The target is a SPOR domain-containing protein from Actinomycetes: MRRSMRRKEDAMPETWPQRVRYAFSISGDLSERALSVFPELSVSDVPGPYTMLYGPVAGPSELRGLLARFDSLGLVVVEMRRLPD

The starting binder is a nanobody, numbered sequentially along its chain: QGQLVESGGGLVQPGGSLRLSCADAGDTSKYTEKAWYRQAPGKERELVARINYRGRAYYADFVKGRFTISRDNAKSTLYLQMNSLKPEDTAMYYCARIGVDYDTFVEYFYWGQGTRVTVSA

Predicted starting complex, target first:
């Protein structure tokens, strides 16, 4: 089991967080139906052992909403990271 | 990897329109994220618009509803409809295919060669 939750802190502009992006590594393959629940997120085009979803997150409320959607679908988030700018 | 080839640039008067196209023959994935960037002389390259594989689009603030990004996944082609053009929009416009490495979480870009847009009276 891998527990690598890393936050990378960049120099922060005064208007952050409108440009903050996150990546979520999900165990297993997601069906097209499951992917359709996250239309705002991109999927990594690099093959790997996990499905990676990524995209902008406007703030803590939106992040909590994303996590709730993962939970409601029974998806296992193996890693969550803030992407560098 | 294939090449991204932009077209549709040119000289246009203020208030005019142009439609840029980007052929991405090397795109073998249905999940690719794509974008338009621009670079004016002496300035840093800056995002104009991004679009994810499902068509969700994000625009830089300076666009203010004047540009529309779209994609045709069957043709692996990206578009930028540019309306109400201003002299400030004069720049080299670049198409990009973007991915994120799932191990390092670093973005990587495949760039086109660019197409020039000049907006002048």
């Amino acid at each position: 089991m891998r527990r690598s939750m890393r936050r990378k802190e960049d120099a922060m502009p005064e208007t952050w967080p409108q440009r903050v992006r996150y990546a979520f590594s999900i165990s297993g393959d997601l069906s097209e139906r499951a992917l359709s629940v996250f239309p705002e997120l991109s999927v990594s085009d690099v093959p790997g052992p996990y499905t990676m979803l990524y995209g902008p997150v406007a703030g803590p409320s939106e992040l909590r909403g994303l996590l709730a959607r993962f939970d409601s679908l029974g998806l296992v988030v193996v890693e969550m990271r803030r992407l560098p700018d | 990897q294939g090449q991204l080839v932009e077209s549709g640039g040119g000289l246009v008067q203020p208030g005019g329109s142009l439609r840029l196209s980007c052929a991405d023959a090397g795109d073998t994935s249905k999940y690719t994220e794509k974008a338009w960037y621009r670079q004016a002389p002496g300035k840093e390259r800056e995002l104009v618009a991004r679009i994810n594989y499902r068509g969700r689009a994000y625009y830089a603030d300076f666009v203010k509803g004047r540009f529309t990004i779209s994609r045709d996944n069957a043709k692996s082609t990206l578009y930028l409809q540019m309306n109400s053009l201003k002299p400030e929009d004069t720049a080299m416009y670049y198409c990009a295919r973007i991915g994120v490495d799932y191990d390092t979480f670093v973005e990587y870009f495949y760039w086109g060669q660019g197409t020039r847009v000049t907006v002048s009276a």

Every structure and outcome here is a computed prediction, and none comes from measurement.

## Design 1: Y53L

What is your verdict on Y53L: tighter, looser or the same binding? Looser, by prediction. The binder's Tyr53, in CDR2, rests against target Ser42 and Val43, and with leucine there the model cannot place the binder reliably. Perhaps the smaller side chain cannot cover that strand as the ring does. The starting design remains the current lead.

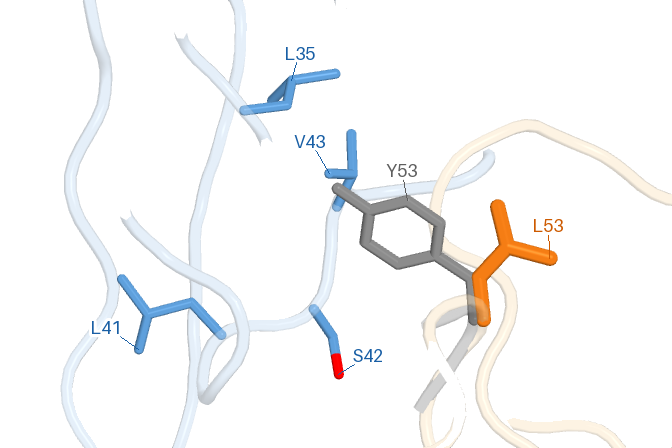
Y53L is laid onto the earlier pose beside target Leu35, Leu41, Ser42 and Val43, with the old side chain gray, the new one orange and target residues blue. In every panel, a dashed line is a polar contact in that particular model; the discussion ignores those that don't recur across predictions.

## Design 2: E33Q and R56V

With E33Q and R56V, the design binds about as well as the current lead: true or false? True, as modelled. In CDR1, Gln33 keeps glutamate's hydrogen bond to target Ser42 but loses its packing there. In CDR2, Arg56 lies against target Glu40, whereas Val56 meets Pro39. The binder shifts, bringing its Ser29 against target Asp45. These exchanges may cancel out, and neither replacement is kept.

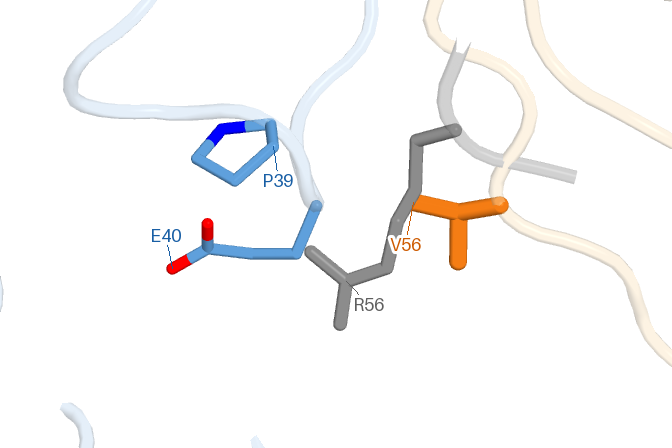
R56V is shown with target Pro39 and Glu40.

## Design 3: E33R and G99P

Should E33R and G99P go into affinity maturation? No; together they are predicted to undermine binding. In the current lead, Glu33 hydrogen-bonds to target Ser42, while Gly99 in CDR3 has no lasting target contact. The new design yields no trustworthy pose, so we cannot tell whether the reversed charge or the stiffened loop is responsible. Both are dropped.

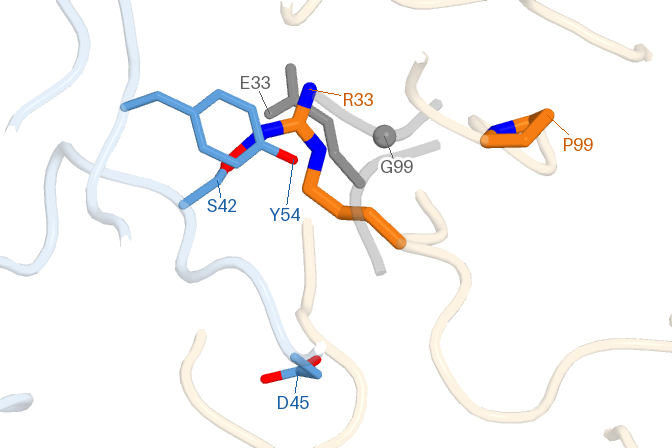
E33R and G99P are shown with target Ser42, Asp45 and Tyr54.

## Design 4: G99I and Y108N

Are G99I and Y108N likely to harm binding? Yes, the prediction suggests so, and we leave them behind. Neither original CDR3 residue touches the target steadily, and the new pose is uncertain, so contacts offer no explanation. Both designs that replace Gly99 fare worse, hinting that the loop needs glycine's flexibility, but each carries a second replacement.

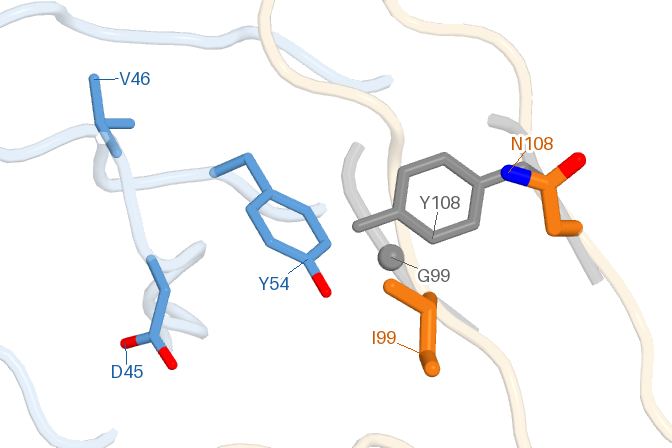
G99I and Y108N appear with target Asp45, Val46 and Tyr54.

## Design 5: T32N

Does T32N make binding tighter, looser or the same? About the same, in the model. Neither threonine nor asparagine at this CDR1 position makes a steady contact with the target, so there seems little to gain or lose in this pose. The current lead keeps Thr32.

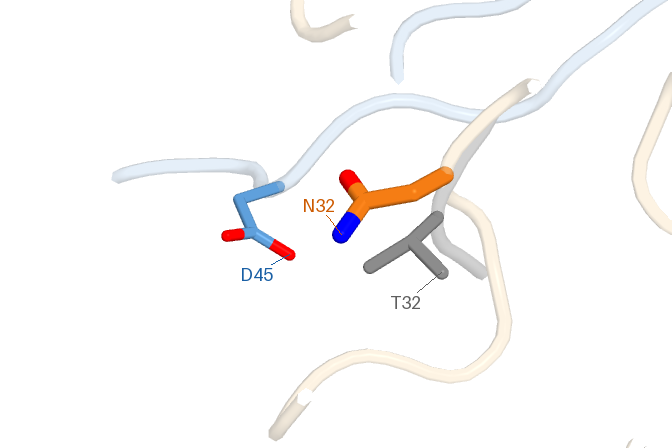
T32N is shown with target Asp45.

## Design 6: F105Q and E107W

Suppose someone claims that F105Q with E107W leaves binding about equal: true or false? False; predicted binding is worse. In CDR3, Phe105 nestles among target Ala23, Met52, Arg81 and Leu83, and the binder's Glu107 forms a salt bridge with target Arg21. The replacements remove that phenyl ring and that negative charge at once, and no reliable pose emerges. Either change could matter, and neither is retained.

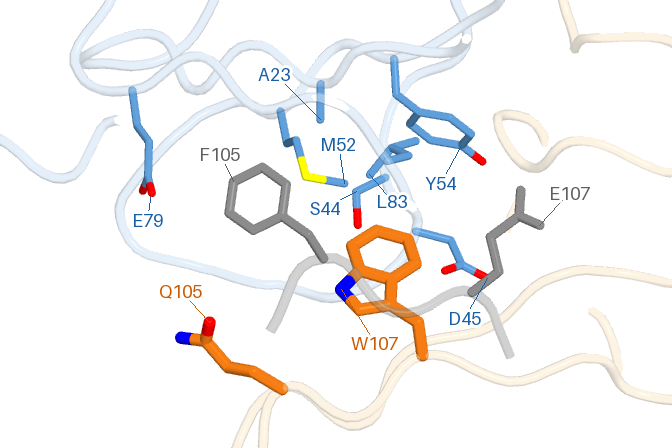
F105Q and E107W are laid onto the earlier pose near target Ala23, Met52, Tyr54 and Leu83.

## Design 7: Y31R

Does Y31R belong in affinity maturation? Yes; it is predicted to boost binding. Tyr31 in CDR1 sits against target Leu35 and Val43. Arginine preserves that packing and adds salt bridges to target Asp29 and Asp45. A long side chain with a positive tip seems well suited to this hydrophobic patch bordered by acids.

The binder also moves: its Glu33 gains packing and a hydrogen bond with target Tyr54, its Asp27 approaches the like-charged target Asp45, and its Arg54 loses a salt bridge to target Glu32. This design becomes the current lead.

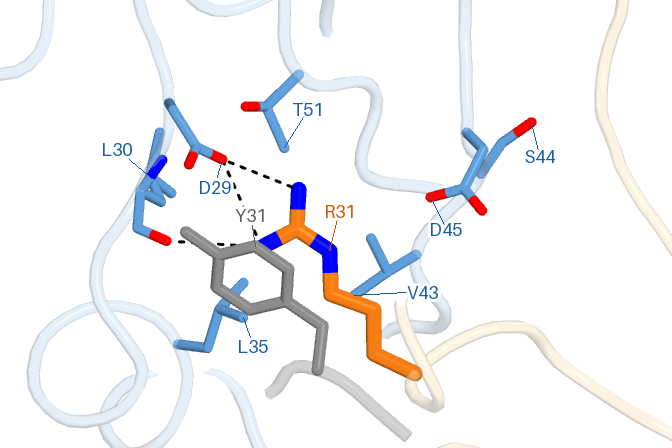
Y31R is shown with target Asp29, Leu35, Val43 and Asp45.

## Design 8: R31K and F105P

True or false: adding R31K and F105P gives about the same binding as the current lead? False; computed binding is better. Lys31 still packs against target Leu35 and Val43, but trades the two aspartate salt bridges for one with target Glu32 and adds a backbone-to-backbone hydrogen bond with Val43. Pro105 gives up phenylalanine's broad packing and only grazes target Arg81, Leu83 and Pro84.

As the pose shifts, the binder's Glu33 gains a salt bridge to target Arg21 and now bonds to target Tyr54 through its backbone. Binder Tyr53 settles against target Ser42, and binder Asp27 no longer crowds target Asp45. This comparison alone cannot divide the credit, and both replacements enter the current lead.

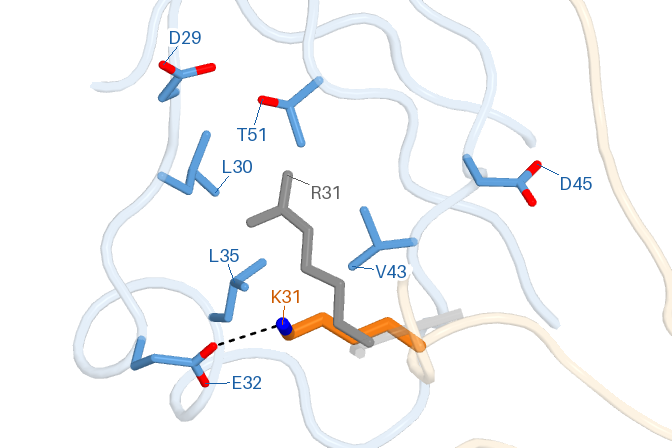
R31K is shown with target Asp29, Glu32, Leu35, Val43 and Asp45.

## Design 9: T32L and Y53W

Will T32L with Y53W bind more tightly, more loosely or the same? Far more loosely, by prediction. Binder Thr32 now touches target Asp45, and leucine reaches Ser44 as well. At binder position 53, tryptophan leaves target Ser42 for the helix at Leu35 and Ser36. The binder shifts, losing its Lys31 backbone bond to target Val43 and its Glu33 salt bridge to target Arg21. The added bulk may pull these polar pairs apart, though either replacement could be the cause. We keep neither.

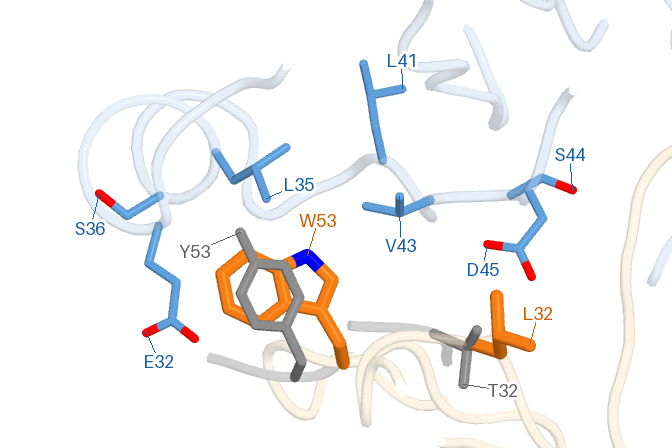
T32L and Y53W appear with target Leu35, Ser36, Val43, Ser44 and Asp45.

## Design 10: K31R

The K31R design and the current lead bind about equally: true or false? True, according to the model. Arginine reproduces lysine's salt bridge to target Glu32, its packing against Leu35 and Val43, and its backbone bond. Binder Arg54 also regains its bridge to target Glu32, without evident benefit. Since lysine and arginine are interchangeable here, F105P probably accounts for the gain in design 8. Lys31 stays.

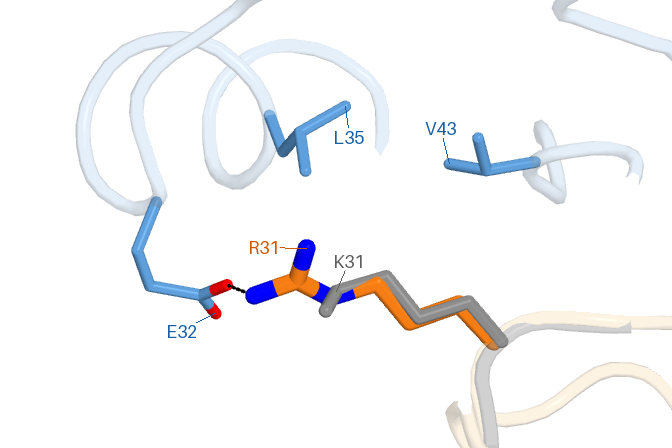
K31R is shown with target Glu32, Leu35 and Val43.

## Design 11: K31Y

Would you take K31Y into affinity maturation? No; it is expected to weaken binding greatly. Tyrosine keeps the packing against target Leu35 and Val43 and the backbone bond, but offers target Glu32 a hydrogen bond and packing in place of a salt bridge. The pose changes, and binder Glu33 loses its bridge to target Arg21. Taken with the arginine results, this points to positive charge as the advantage at position 31, so lysine remains.

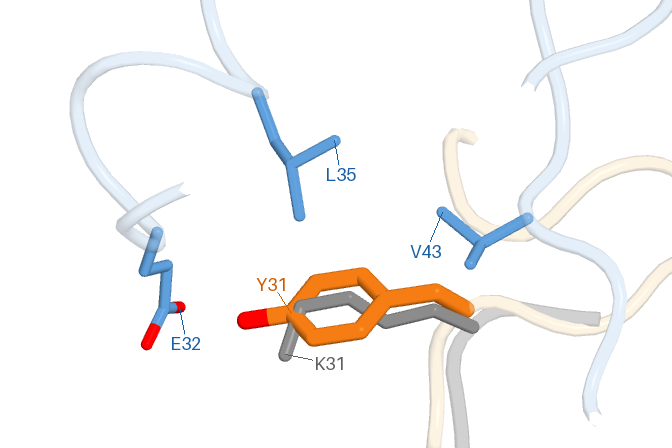
K31Y is shown with target Glu32, Leu35 and Val43, with the old binder laid onto the new pose.

## Design 12: V100T

Is V100T likely to be harmful? Yes; predicted binding falls sharply. Val100 in CDR3 packs against target Met52, Tyr54 and Leu83, while its backbone hydrogen-bonds to target Ser44. Threonine keeps all of these except the Leu83 contact. The two side chains are nearly the same shape, so the likely cost is putting a hydroxyl into hydrophobic surroundings. We retain valine.

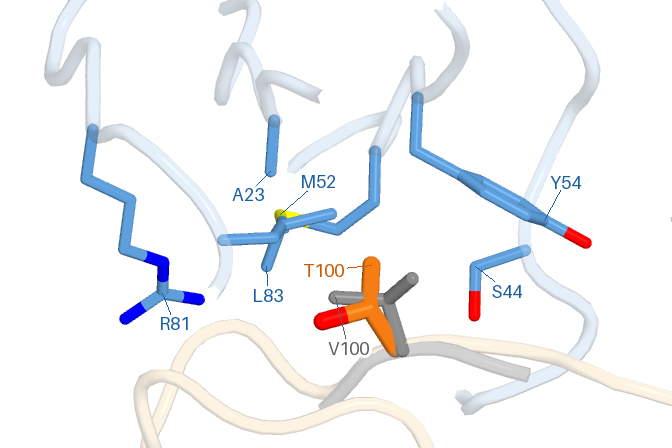
V100T appears with target Ser44, Met52, Tyr54 and Leu83.

## Design 13: V100I

What is your call on V100I: tighter, looser or the same? Much looser, as computed. Like valine, isoleucine touches target Met52, Tyr54 and Leu83, but its backbone no longer bonds to target Ser44. Elsewhere, binder Lys31 loses contact with target Leu35, while binder Arg54 gains a bridge to target Glu32. One extra carbon may be enough to unseat the loop. The site appears selective for size as well as polarity, and Val100 stays.

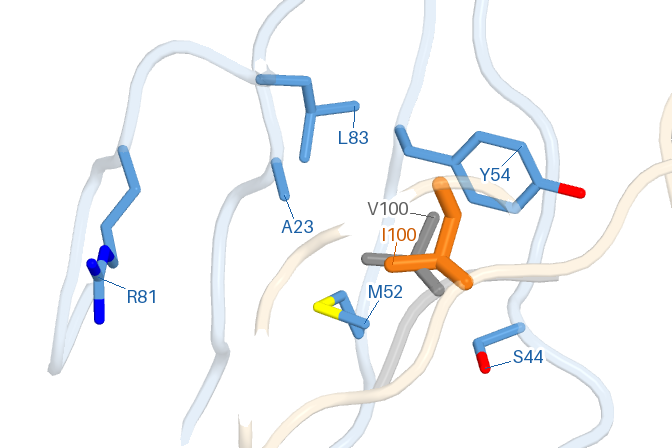
V100I appears with target Ser44, Met52, Tyr54 and Leu83.

## Design 14: R54E

Is it true that R54E leaves binding about where it is? No; modelled binding is far worse. Arg54 in CDR2 lies against target Ser36 and Pro39, and glutamate keeps only the Pro39 contact. There is no salt bridge to lose here in the current lead, but target Glu32 is nearby and may repel a negative side chain. Arginine is kept.

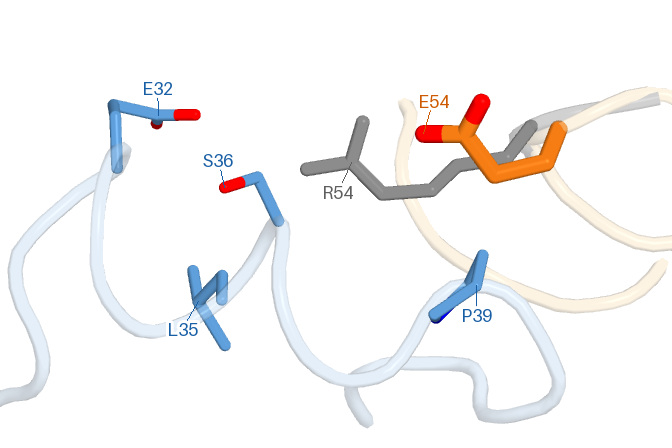
R54E is shown with target Glu32, Leu35, Ser36 and Pro39.

## Design 15: T32D and R54Q

Do T32D and R54Q earn a place in affinity maturation? No; they are predicted to undermine binding severely. In the current lead, Thr32 touches target Asp45, and the binder's Arg54 touches target Ser36 and Pro39. The new design has no dependable pose. Placing an acid beside target Asp45 could hurt, as could removing a positive charge near target Glu32, but the pair cannot be separated here. Both are discarded.

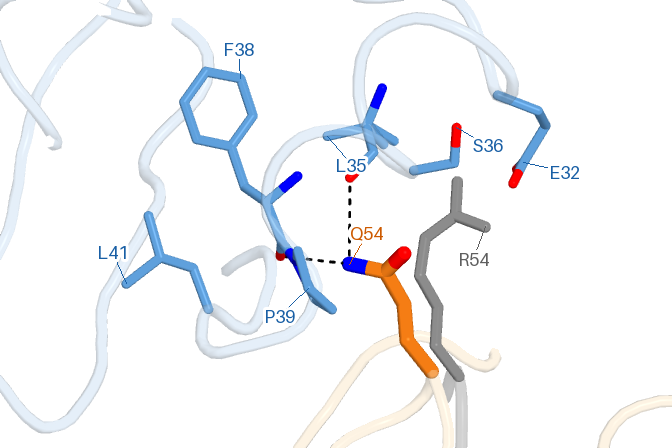
R54Q is shown with target Glu32, Leu35, Ser36 and Pro39.

## Design 16: T32N

Is T32N likely to harm binding in the current lead? No, it is predicted to help. Where threonine only packs against target Asp45, asparagine also hydrogen-bonds to that residue's side chain and backbone, and its own backbone pairs with that of target Val43. A neutral amide can both donate and accept hydrogen bonds without repelling the acid. The same replacement makes little difference in design 5, so the intervening shifts in pose have probably brought these partners within reach. T32N is kept.

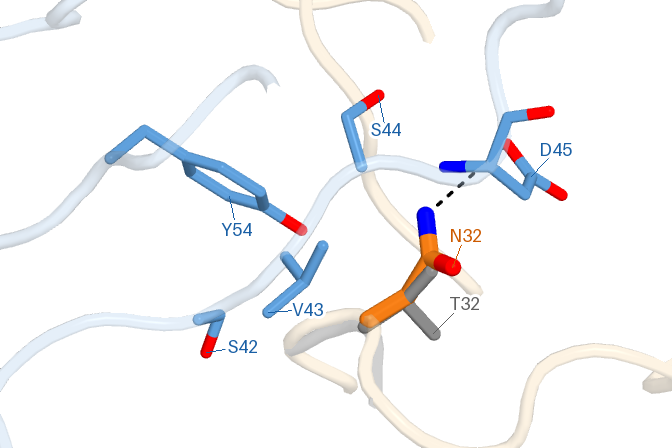
T32N is shown with target Ser42, Val43, Ser44, Asp45 and Tyr54.

## What the target wants

The best design overall carries Y31K, T32N and F105P: QGQLVESGGGLVQPGGSLRLSCADAGDTSKKNEKAWYRQAPGKERELVARINYRGRAYYADFVKGRFTISRDNAKSTLYLQMNSLKPEDTAMYYCARIGVDYDTPVEYFYWGQGTRVTVSA

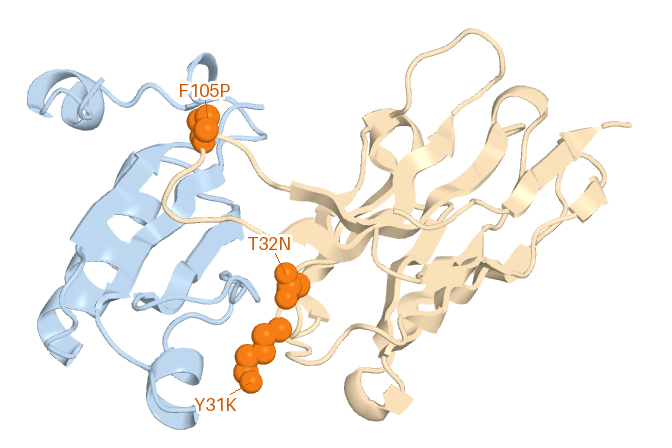
The whole final complex shows the target in pale blue and the binder in pale orange, with the Y31K, T32N and F105P side chains as orange spheres.

This design is predicted to bind far better than the starting nanobody, although confidence in its modelled interface is only moderate.

In CDR1, the predictions favor lysine or arginine at position 31, packing against target Leu35 and Val43 while reaching a nearby acid. Once the loop lies beside target Val43 and Asp45, they favor asparagine at position 32. Binder Glu33 and Glu107 both pair with target Arg21, though neither is tested alone.

In CDR2, they favor keeping Tyr53 against target Ser42, and the binder's Arg54 beside target Ser36 and Pro39. In CDR3, position 100 seems to need valine's small hydrophobic side chain against target Met52, Tyr54 and Leu83. Proline appears useful at position 105 despite making little contact, perhaps because it shapes the loop.

The predictions argue against tyrosine at binder position 31, leucine at 53, an acid at 54, and a more polar or larger side chain at 100. Leucine or aspartate at 32, tryptophan at 53 and replacements of Gly99 also deserve caution, though that evidence comes only from paired changes.